Mutating a nanobody against a HypC-family chaperone

A site made of β-strands and loops, with polar backbone, small hydrophobic side chains and charged groups close together, asks a binder to replace the water it displaces with several kinds of interaction at once. The target here presented such a site. It was a bacterial hydrogenase formation chaperone of the HypC/HybG/HupF family, and the binder was a nanobody. All structures were computed, as was every verdict on whether a mutation helped, hurt or made no difference; nothing was measured.

Target sequence: MCLAIPGELVSIDASGVMPMGVVRFAGVSRTVCLACTPEARVGDYVVVHAGYAMAVVDAAAAQETLALLGQ

Starting nanobody: QLQLVESGGGLVQAGGSLRLSCTASGFPLAMGWFRQGPGKEREFVASISVLDGSTYYADSVKGRFTISRDNAKNTLYLQMNSLKSEDTAVYYCAASNIQYLRPSTRVEDFSYWGKGTRVTVSS

Predicted complex (target, then binder):
């Protein structure tokens, strides 16, 4: 079973052709493309796959998922 | 490429008001005003997050200065009221294509700068 781990969007960089964001997971960060989630804003939680934010998820649901994973 | 042009500086008596303008050639995610007084380092005055309109102020200007933006004119404003001699400085417009979760209040947060407009407050 593949679990989608949500992360917090902590920055947006719109300087390039593709909007990019830094997503924070428990102690690590990843730079992801935001082209598939143009509605995402800093402070939102997003699910990341293959270097893209794929969905903006509810903060309560995100915290529940992180709790299940021992985060 | 984002270009910033300030205007509206000048000489004003203490207690007076002045409105600065900054026209941008692009659409940044954050904009702000900084100032540099004689012999001092550049310091934060105010900033605005373009996407959600949130504003932030240095403590020294809260209640006296108001930052605002007209999206249709792509113009940033700084309304300066109750001016003091300590407000004398060159005022710089600043912009960034990066928005952070924290307020953008540091010189390092901004990549684009205007050439500045001088404000002199006489007593």
């Amino acid at each position: 079973m593949c679990l989608a781990i949500p992360g917090e969007l902590v920055s947006i960089d719109a300087s390039g052709v593709m909007p990019m964001g830094v997503v924070r997971f428990a102690g690590v960060s990843r730079t992801v493309c935001l082209a598939c989630t143009p509605e995402a804003r800093v402070g939102d939680y997003v699910v990341v796959h293959a270097g893209y934010a794929m969905a903006v998820v509810d903060a309560a649901a995100a915290q529940e998922t992180l709790a299940l994973l021992g985060q | 490429q984002l270009q910033l042009v300030e205007s509206g500086g000048g000489l004003v008596q203490a207690g007076g008001s002045l409105r600065l303008s900054c026209t941008a050639s692009g659409f940044p995610l954050a904009m702000g005003w900084f100032r540099q007084g004689p012999g001092k380092e550049r310091e934060f005055v105010a900033s605005i997050s373009v996407l959600d309109g949130s504003t932030y102020y240095a403590d020294s200007v809260k209640g006296r200065f108001t930052i605002s933006r007209d999206n249709a004119k792509n113009t940033l404003y700084l309304q300066m009221n109750s001016l003091k001699s300590e407000d004398t400085a060159v005022y710089y417009c600043a912009a960034s294509n990066i928005q952070y979760l924290r307020p953008s209040t540091r010189v390092e947060d901004f990549s684009y700068w205007g050439k500045g407009t001088r404000v002199t407050v006489s007593s």

Numbering ran sequentially along each chain, without an antibody scheme. Each variant was made from and compared with the reference, the best design up to that point.

At the start, binder residues N97, Q99 and L101 formed backbone hydrogen bonds with target A14, I12 and V10 respectively, an alternation typical of paired strands. Between them, I98 rested against target D13 and Y100 against target S11. Elsewhere, binder L29 touched target I12 and A14, and binder L51 lay against target R41.

Variant 1 combined L to D at position 51, N to R at position 97 and L to I at position 101, and was a better predicted binder. D51 stayed against target R41, now with a complementary charge. R97 kept the old contacts, packed against target A14 and gained a further hydrogen bond to its backbone. I101 held on to target V10 while trading target V42 for E8 and G43. All three mutations entered the reference, their separate contributions still unknown.

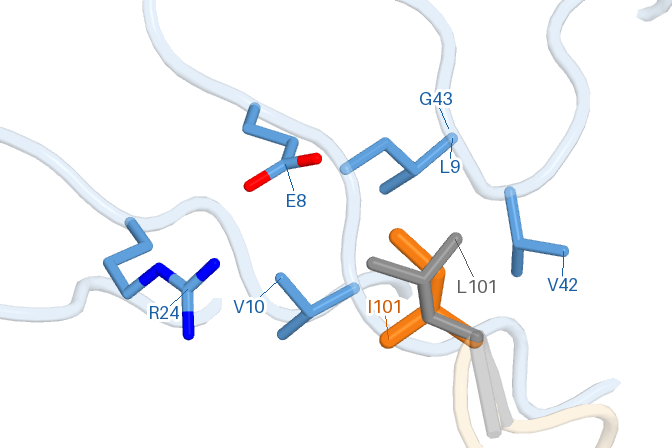
L to I at position 101, with the old side chain gray, the new one orange and target residues, including E8, V10, V42 and G43, blue. In every panel, a dashed line is a polar contact in that particular model; the text goes by what most predictions agree on, which may be fewer bonds.

Variant 2, the reversal of D to L at position 51, came out behind in the prediction. Either residue touched target R41, so aspartate's advantage probably lay in its negative charge. D51 stayed.

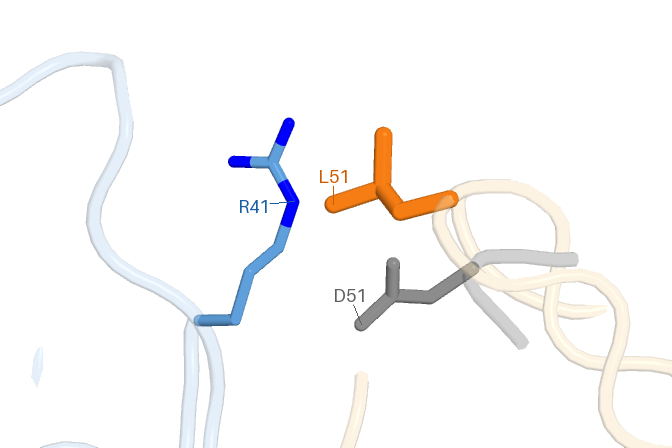
D to L at position 51, beside target R41.

With L to H at position 29, predicted binding of variant 3 was far weaker. Leucine had covered target I12 and A14, and the variant could not be placed reliably. A polar ring presumably suited that aliphatic patch poorly.

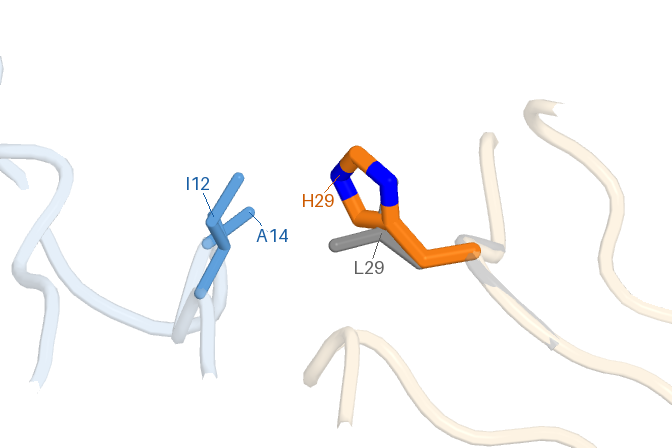
L to H at position 29, overlaid on the reference pose near target I12 and A14.

Variant 4, R to A at position 97, was a poorer predicted binder. Alanine preserved the backbone pairing with target A14 and the contact with target S15, but lost arginine's packing and extra hydrogen bond at A14. Those side-chain interactions appeared to matter, and R97 was retained.

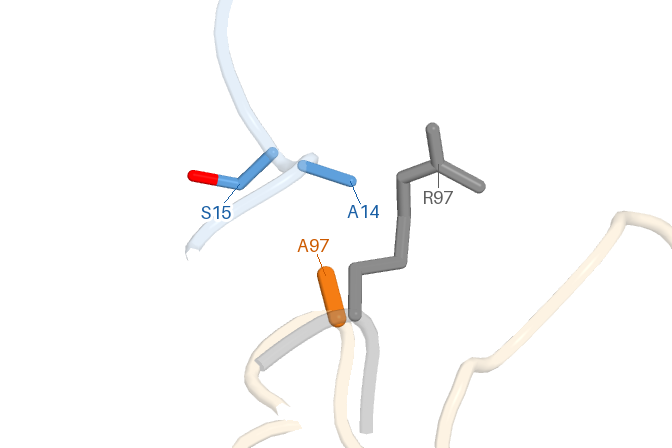
R to A at position 97, with target A14 and S15.

Variant 5 paired S to I at position 49 with V to P at position 107 and came out ahead in the prediction. Neither position touched the target consistently, before or after, so the contacts did not explain the gain. An effect on the nanobody's own loop shape was possible, but neither mutation could be credited alone. Both were carried forward.

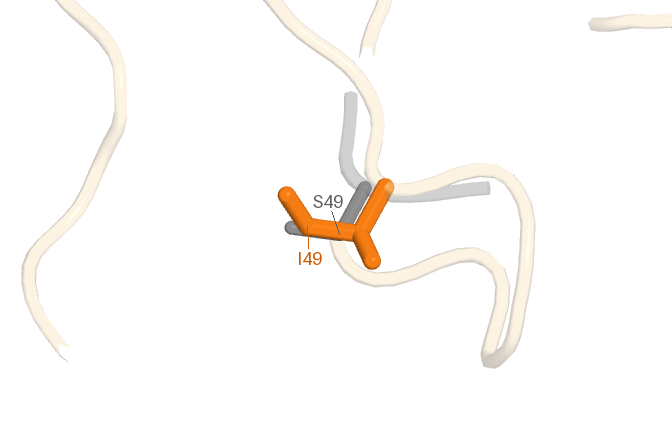
S to I at position 49, with no target residue near enough to draw.

Y to V at position 100 made variant 6 far less likely to bind, by the model. Tyrosine had lain against target S11, whereas valine yielded no dependable binding arrangement. The small branched side chain may have been unable to replace the broad surface of the ring.

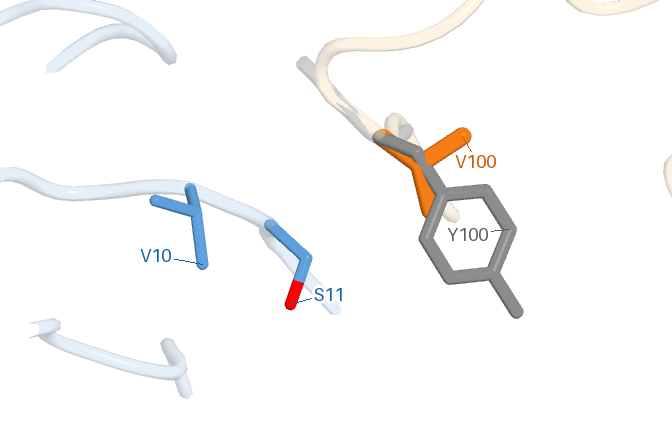
Y to V at position 100, near target V10 and S11.

Variant 7, D to E at position 51 with I to N at position 101, fell far behind in the prediction. In the current reference, D51 formed a salt bridge with target R41, and I101 packed against target V10 and V42. Glutamate kept the bridge. Asparagine kept the backbone bond and packing at V10 but lost V42, which made a polar amide among the target's valines the likelier cause.

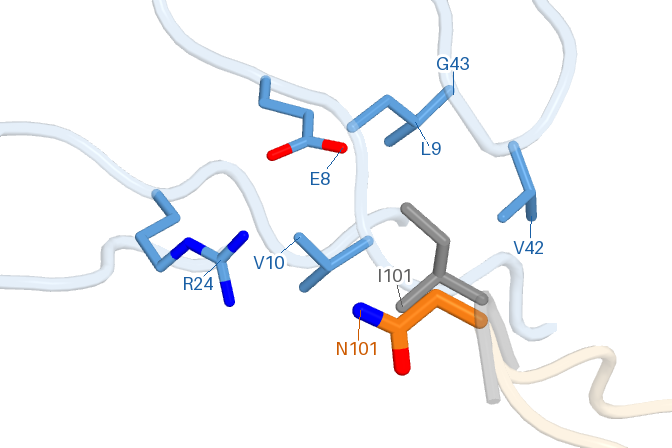
I to N at position 101, among target E8, V10, V42 and G43.

Predicted binding was weaker for variant 8, Q to T at position 99. The backbone bond to target I12 survived, but the shorter threonine no longer reached target V42. Binder L29 also lost target I12, and binder I101 lost target V42, suggesting that glutamine helped seat the surrounding interface.

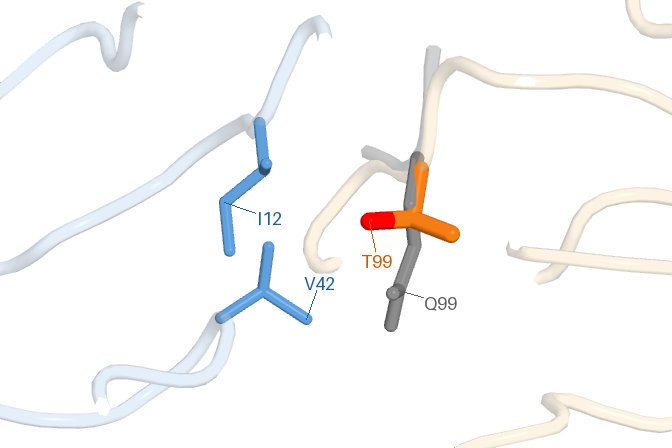
Q to T at position 99, with target I12 and V42.

Variant 9, S to Q at position 104, was more likely to bind, by the model. Neither serine nor glutamine made a lasting contact with the target, leaving the improvement unexplained. Q104 joined the reference.

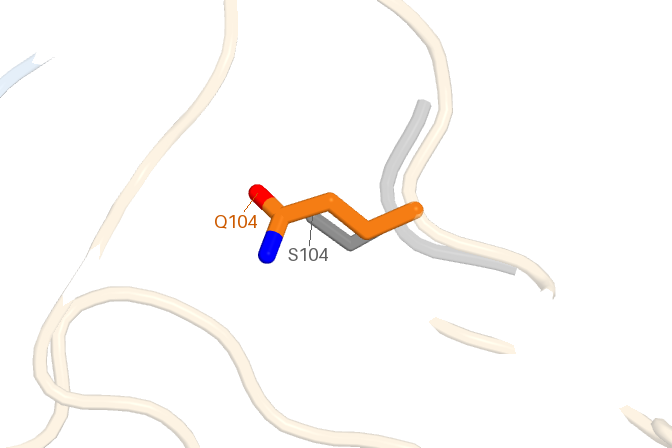
S to Q at position 104, with no target residue within drawing range.

Variant 10 carried I to F at position 98, Q to S at position 99 and I to H at position 101, and was a far poorer predicted binder. The old residues had contacted target D13, I12, V10 and V42; with the new ones, the nanobody's placement became uncertain. Shortening residue 99 and making residue 101 polar might both have disturbed packing at target V42, although the three effects could not be separated.

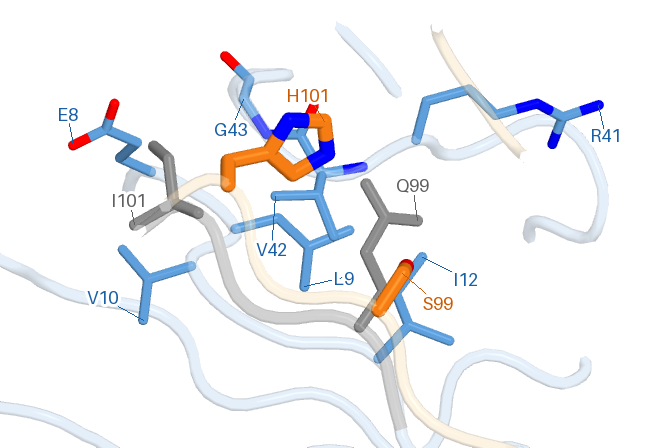
I to H at position 101 and Q to S at position 99, superimposed on the reference pose near target V10, I12 and V42.

L to G at position 29 left variant 11 far behind in the prediction. Glycine removed the side chain that had met target I12 and A14, and no trustworthy complex emerged. Together with the histidine result, this pointed to a need for hydrophobic bulk here, though added loop flexibility could also have contributed.

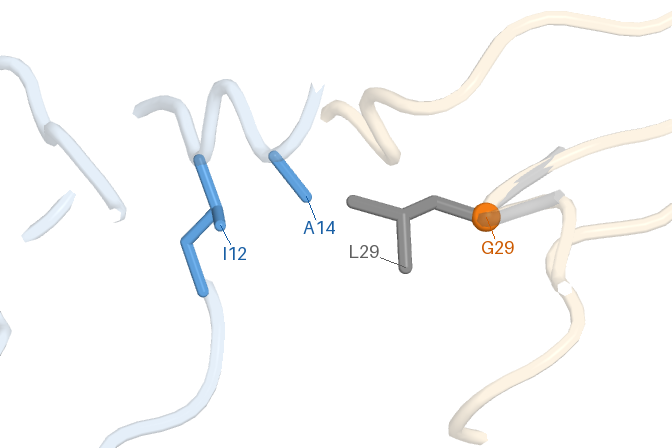
L to G at position 29, placed on the reference pose beside target I12 and A14.

Variant 12, D to E at position 51 alone, came out about level in the prediction. Both acids packed against target R41 and formed the salt bridge, so charge seemed to matter more than length. This also implicated asparagine at position 101 as the source of the loss in variant 7. The reference kept D51.

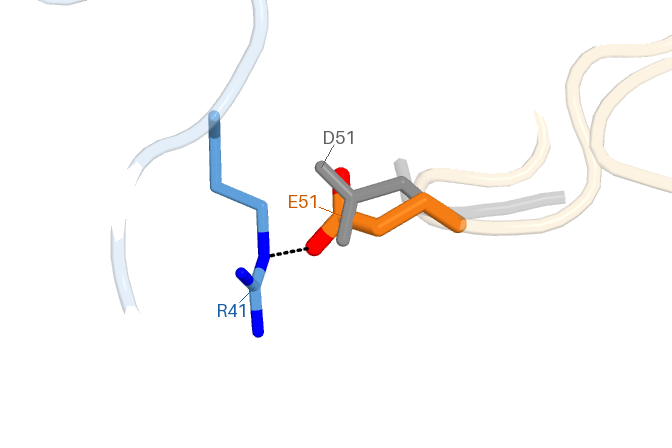
D to E at position 51, next to target R41.

In variant 13, I to F at position 98, Y to H at position 100 and I to D at position 101 made predicted binding far weaker. The reference's packing against target D13, S11, V10 and V42 gave way to an unresolved interface. Burying a carboxylate against valines would be costly, but that was only one candidate explanation.

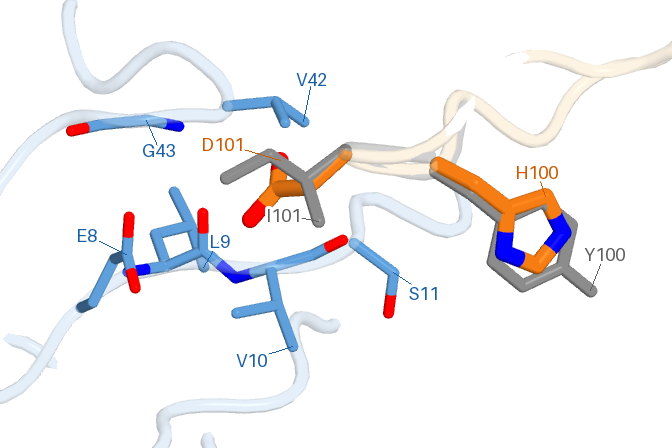
I to D at position 101 and Y to H at position 100, overlaid on the reference pose with target V10, S11 and V42.

Variant 14, D to W at position 51 plus Q to F at position 99, was much less likely to bind, by the model. Tryptophan could not reproduce the salt bridge to target R41, and phenylalanine might have crowded the space that glutamine occupied by target V42. Without a reliable structure, neither idea could be checked.

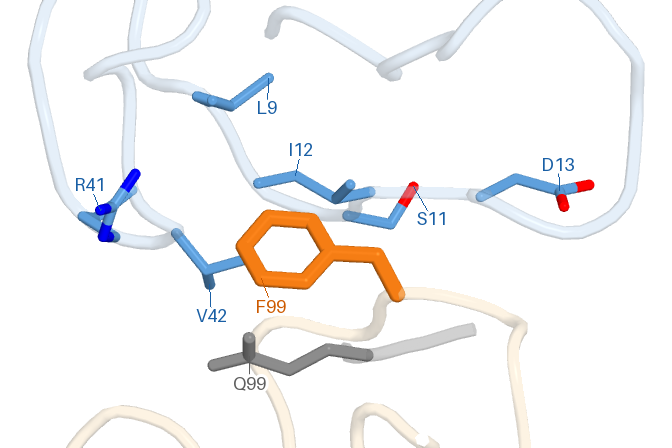
Q to F at position 99, set on the reference pose among target I12, R41 and V42.

Reverting I to L at position 101 gave a poorer predicted binder in variant 15. Leucine kept the backbone bond to target V10 and the packing against V10 and V42, and even added target E8 and G43. The wider contacts did not account for the decline. Isoleucine's β-branched shape may have better suited an extended backbone.

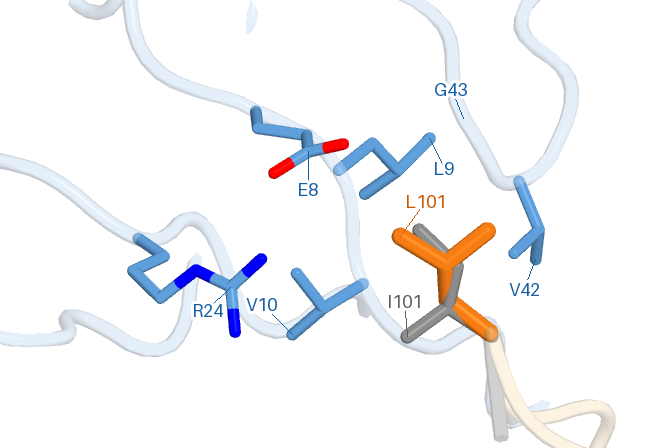
I to L at position 101, surrounded by target E8, V10, V42 and G43.

Variant 16 brought together L to G at position 29, R to H at position 97 and I to T at position 98, and its predicted binding was much weaker. These positions had covered target I12 through S15, and the variant had no well-defined placement. Glycine at position 29 had already caused a large loss alone, so little could be learned about the other two mutations.

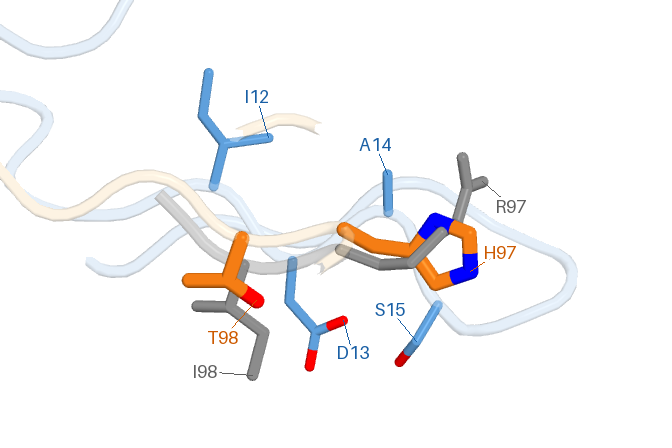
R to H at position 97 and I to T at position 98, superimposed on the reference pose along target I12, D13, A14 and S15.

Variant 17, I to A at position 101, came out far behind in the prediction. Like asparagine, alanine maintained the backbone bond and packing at target V10 but lost target V42. Being nonpolar was apparently insufficient without the size to span both valines.

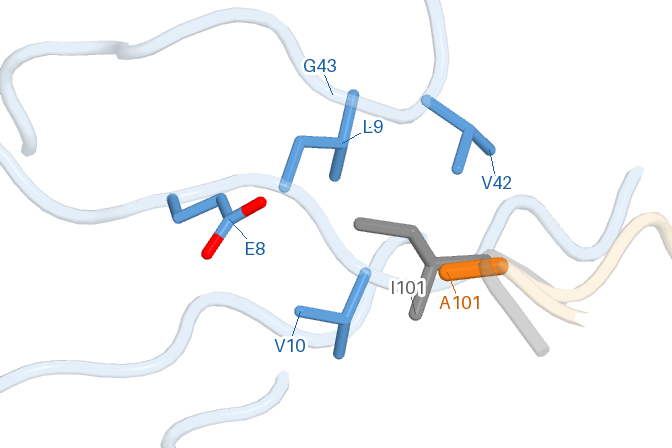
I to A at position 101, facing target V10 and V42.

I to M at position 98 and Q to I at position 99 made variant 18 a much poorer predicted binder. Methionine still touched target D13, and I99 kept glutamine's contacts while adding packing against target I12. However, binder L29 lost target I12 and binder I101 lost target V42, just as with threonine at position 99. β-branching there may have displaced neighbouring side chains, though methionine's share remained unknown.

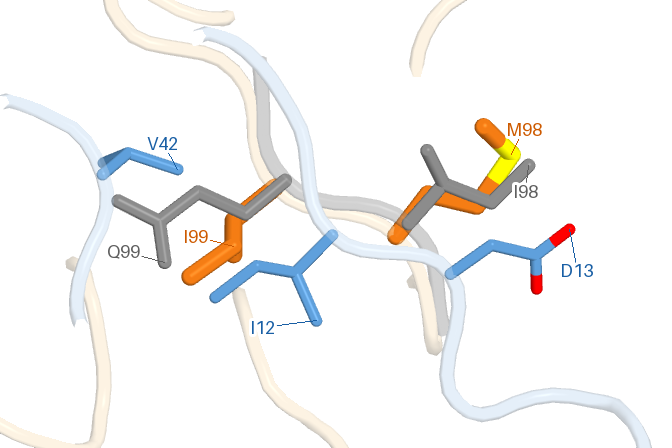
Q to I at position 99 and I to M at position 98, with target I12, D13 and V42.

Variant 19, L to Q at position 29 with I to F at position 101, was far less likely to bind, by the model. The old side chains had met target I12, A14, V10 and V42, and the new complex could not be modelled with confidence. Polarity at position 29, excess bulk at position 101, or both could have been responsible.

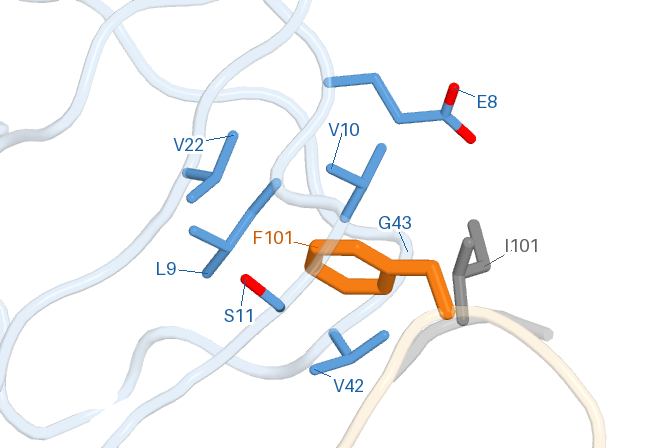
I to F at position 101, overlaid on the reference pose near target V10, V22 and V42.

The best design overall was variant 9, a far better predicted binder than the start. It carried I49, D51, R97, I101, Q104 and P107, and its interface was modelled with confidence.

Final nanobody: QLQLVESGGGLVQAGGSLRLSCTASGFPLAMGWFRQGPGKEREFVASIIVDDGSTYYADSVKGRFTISRDNAKNTLYLQMNSLKSEDTAVYYCAASRIQYIRPQTRPEDFSYWGKGTRVTVSS

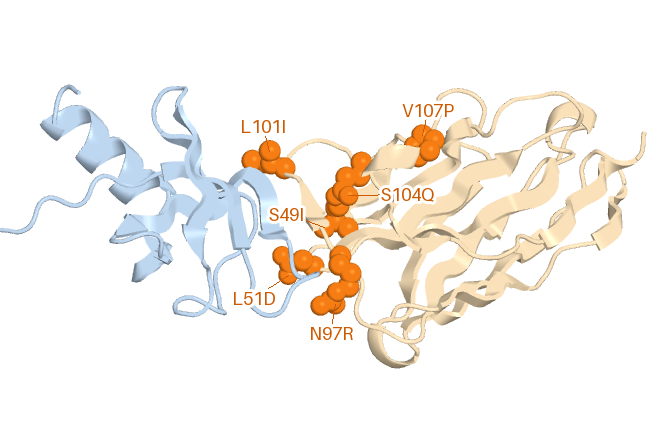
The whole final complex, with the target pale blue, the binder pale orange and side chains that differ from the start as orange spheres.

The predictions favored a binder that paired the backbone of positions 97, 99 and 101 with target A14, I12 and V10, then supported that pairing with well-fitted side chains. Among those tried, the preferred residues were arginine at 97 for its extra bond to target A14, glutamine at 99 reaching target V42, and isoleucine at 101 spanning target V10 and V42. Around them, the model preferred leucine at 29 on target I12 and A14, tyrosine at 100 on target S11, and either acid at 51 opposite target R41. Binder I98 lay against target D13 but was never mutated alone, and the gains involving positions 49, 104 and 107 came without steady target contact. The predictions argued against histidine or glycine at 29, an uncharged residue at 51, trimming the side chain at 97 or 100, β-branching at 99, and small or polar residues at 101.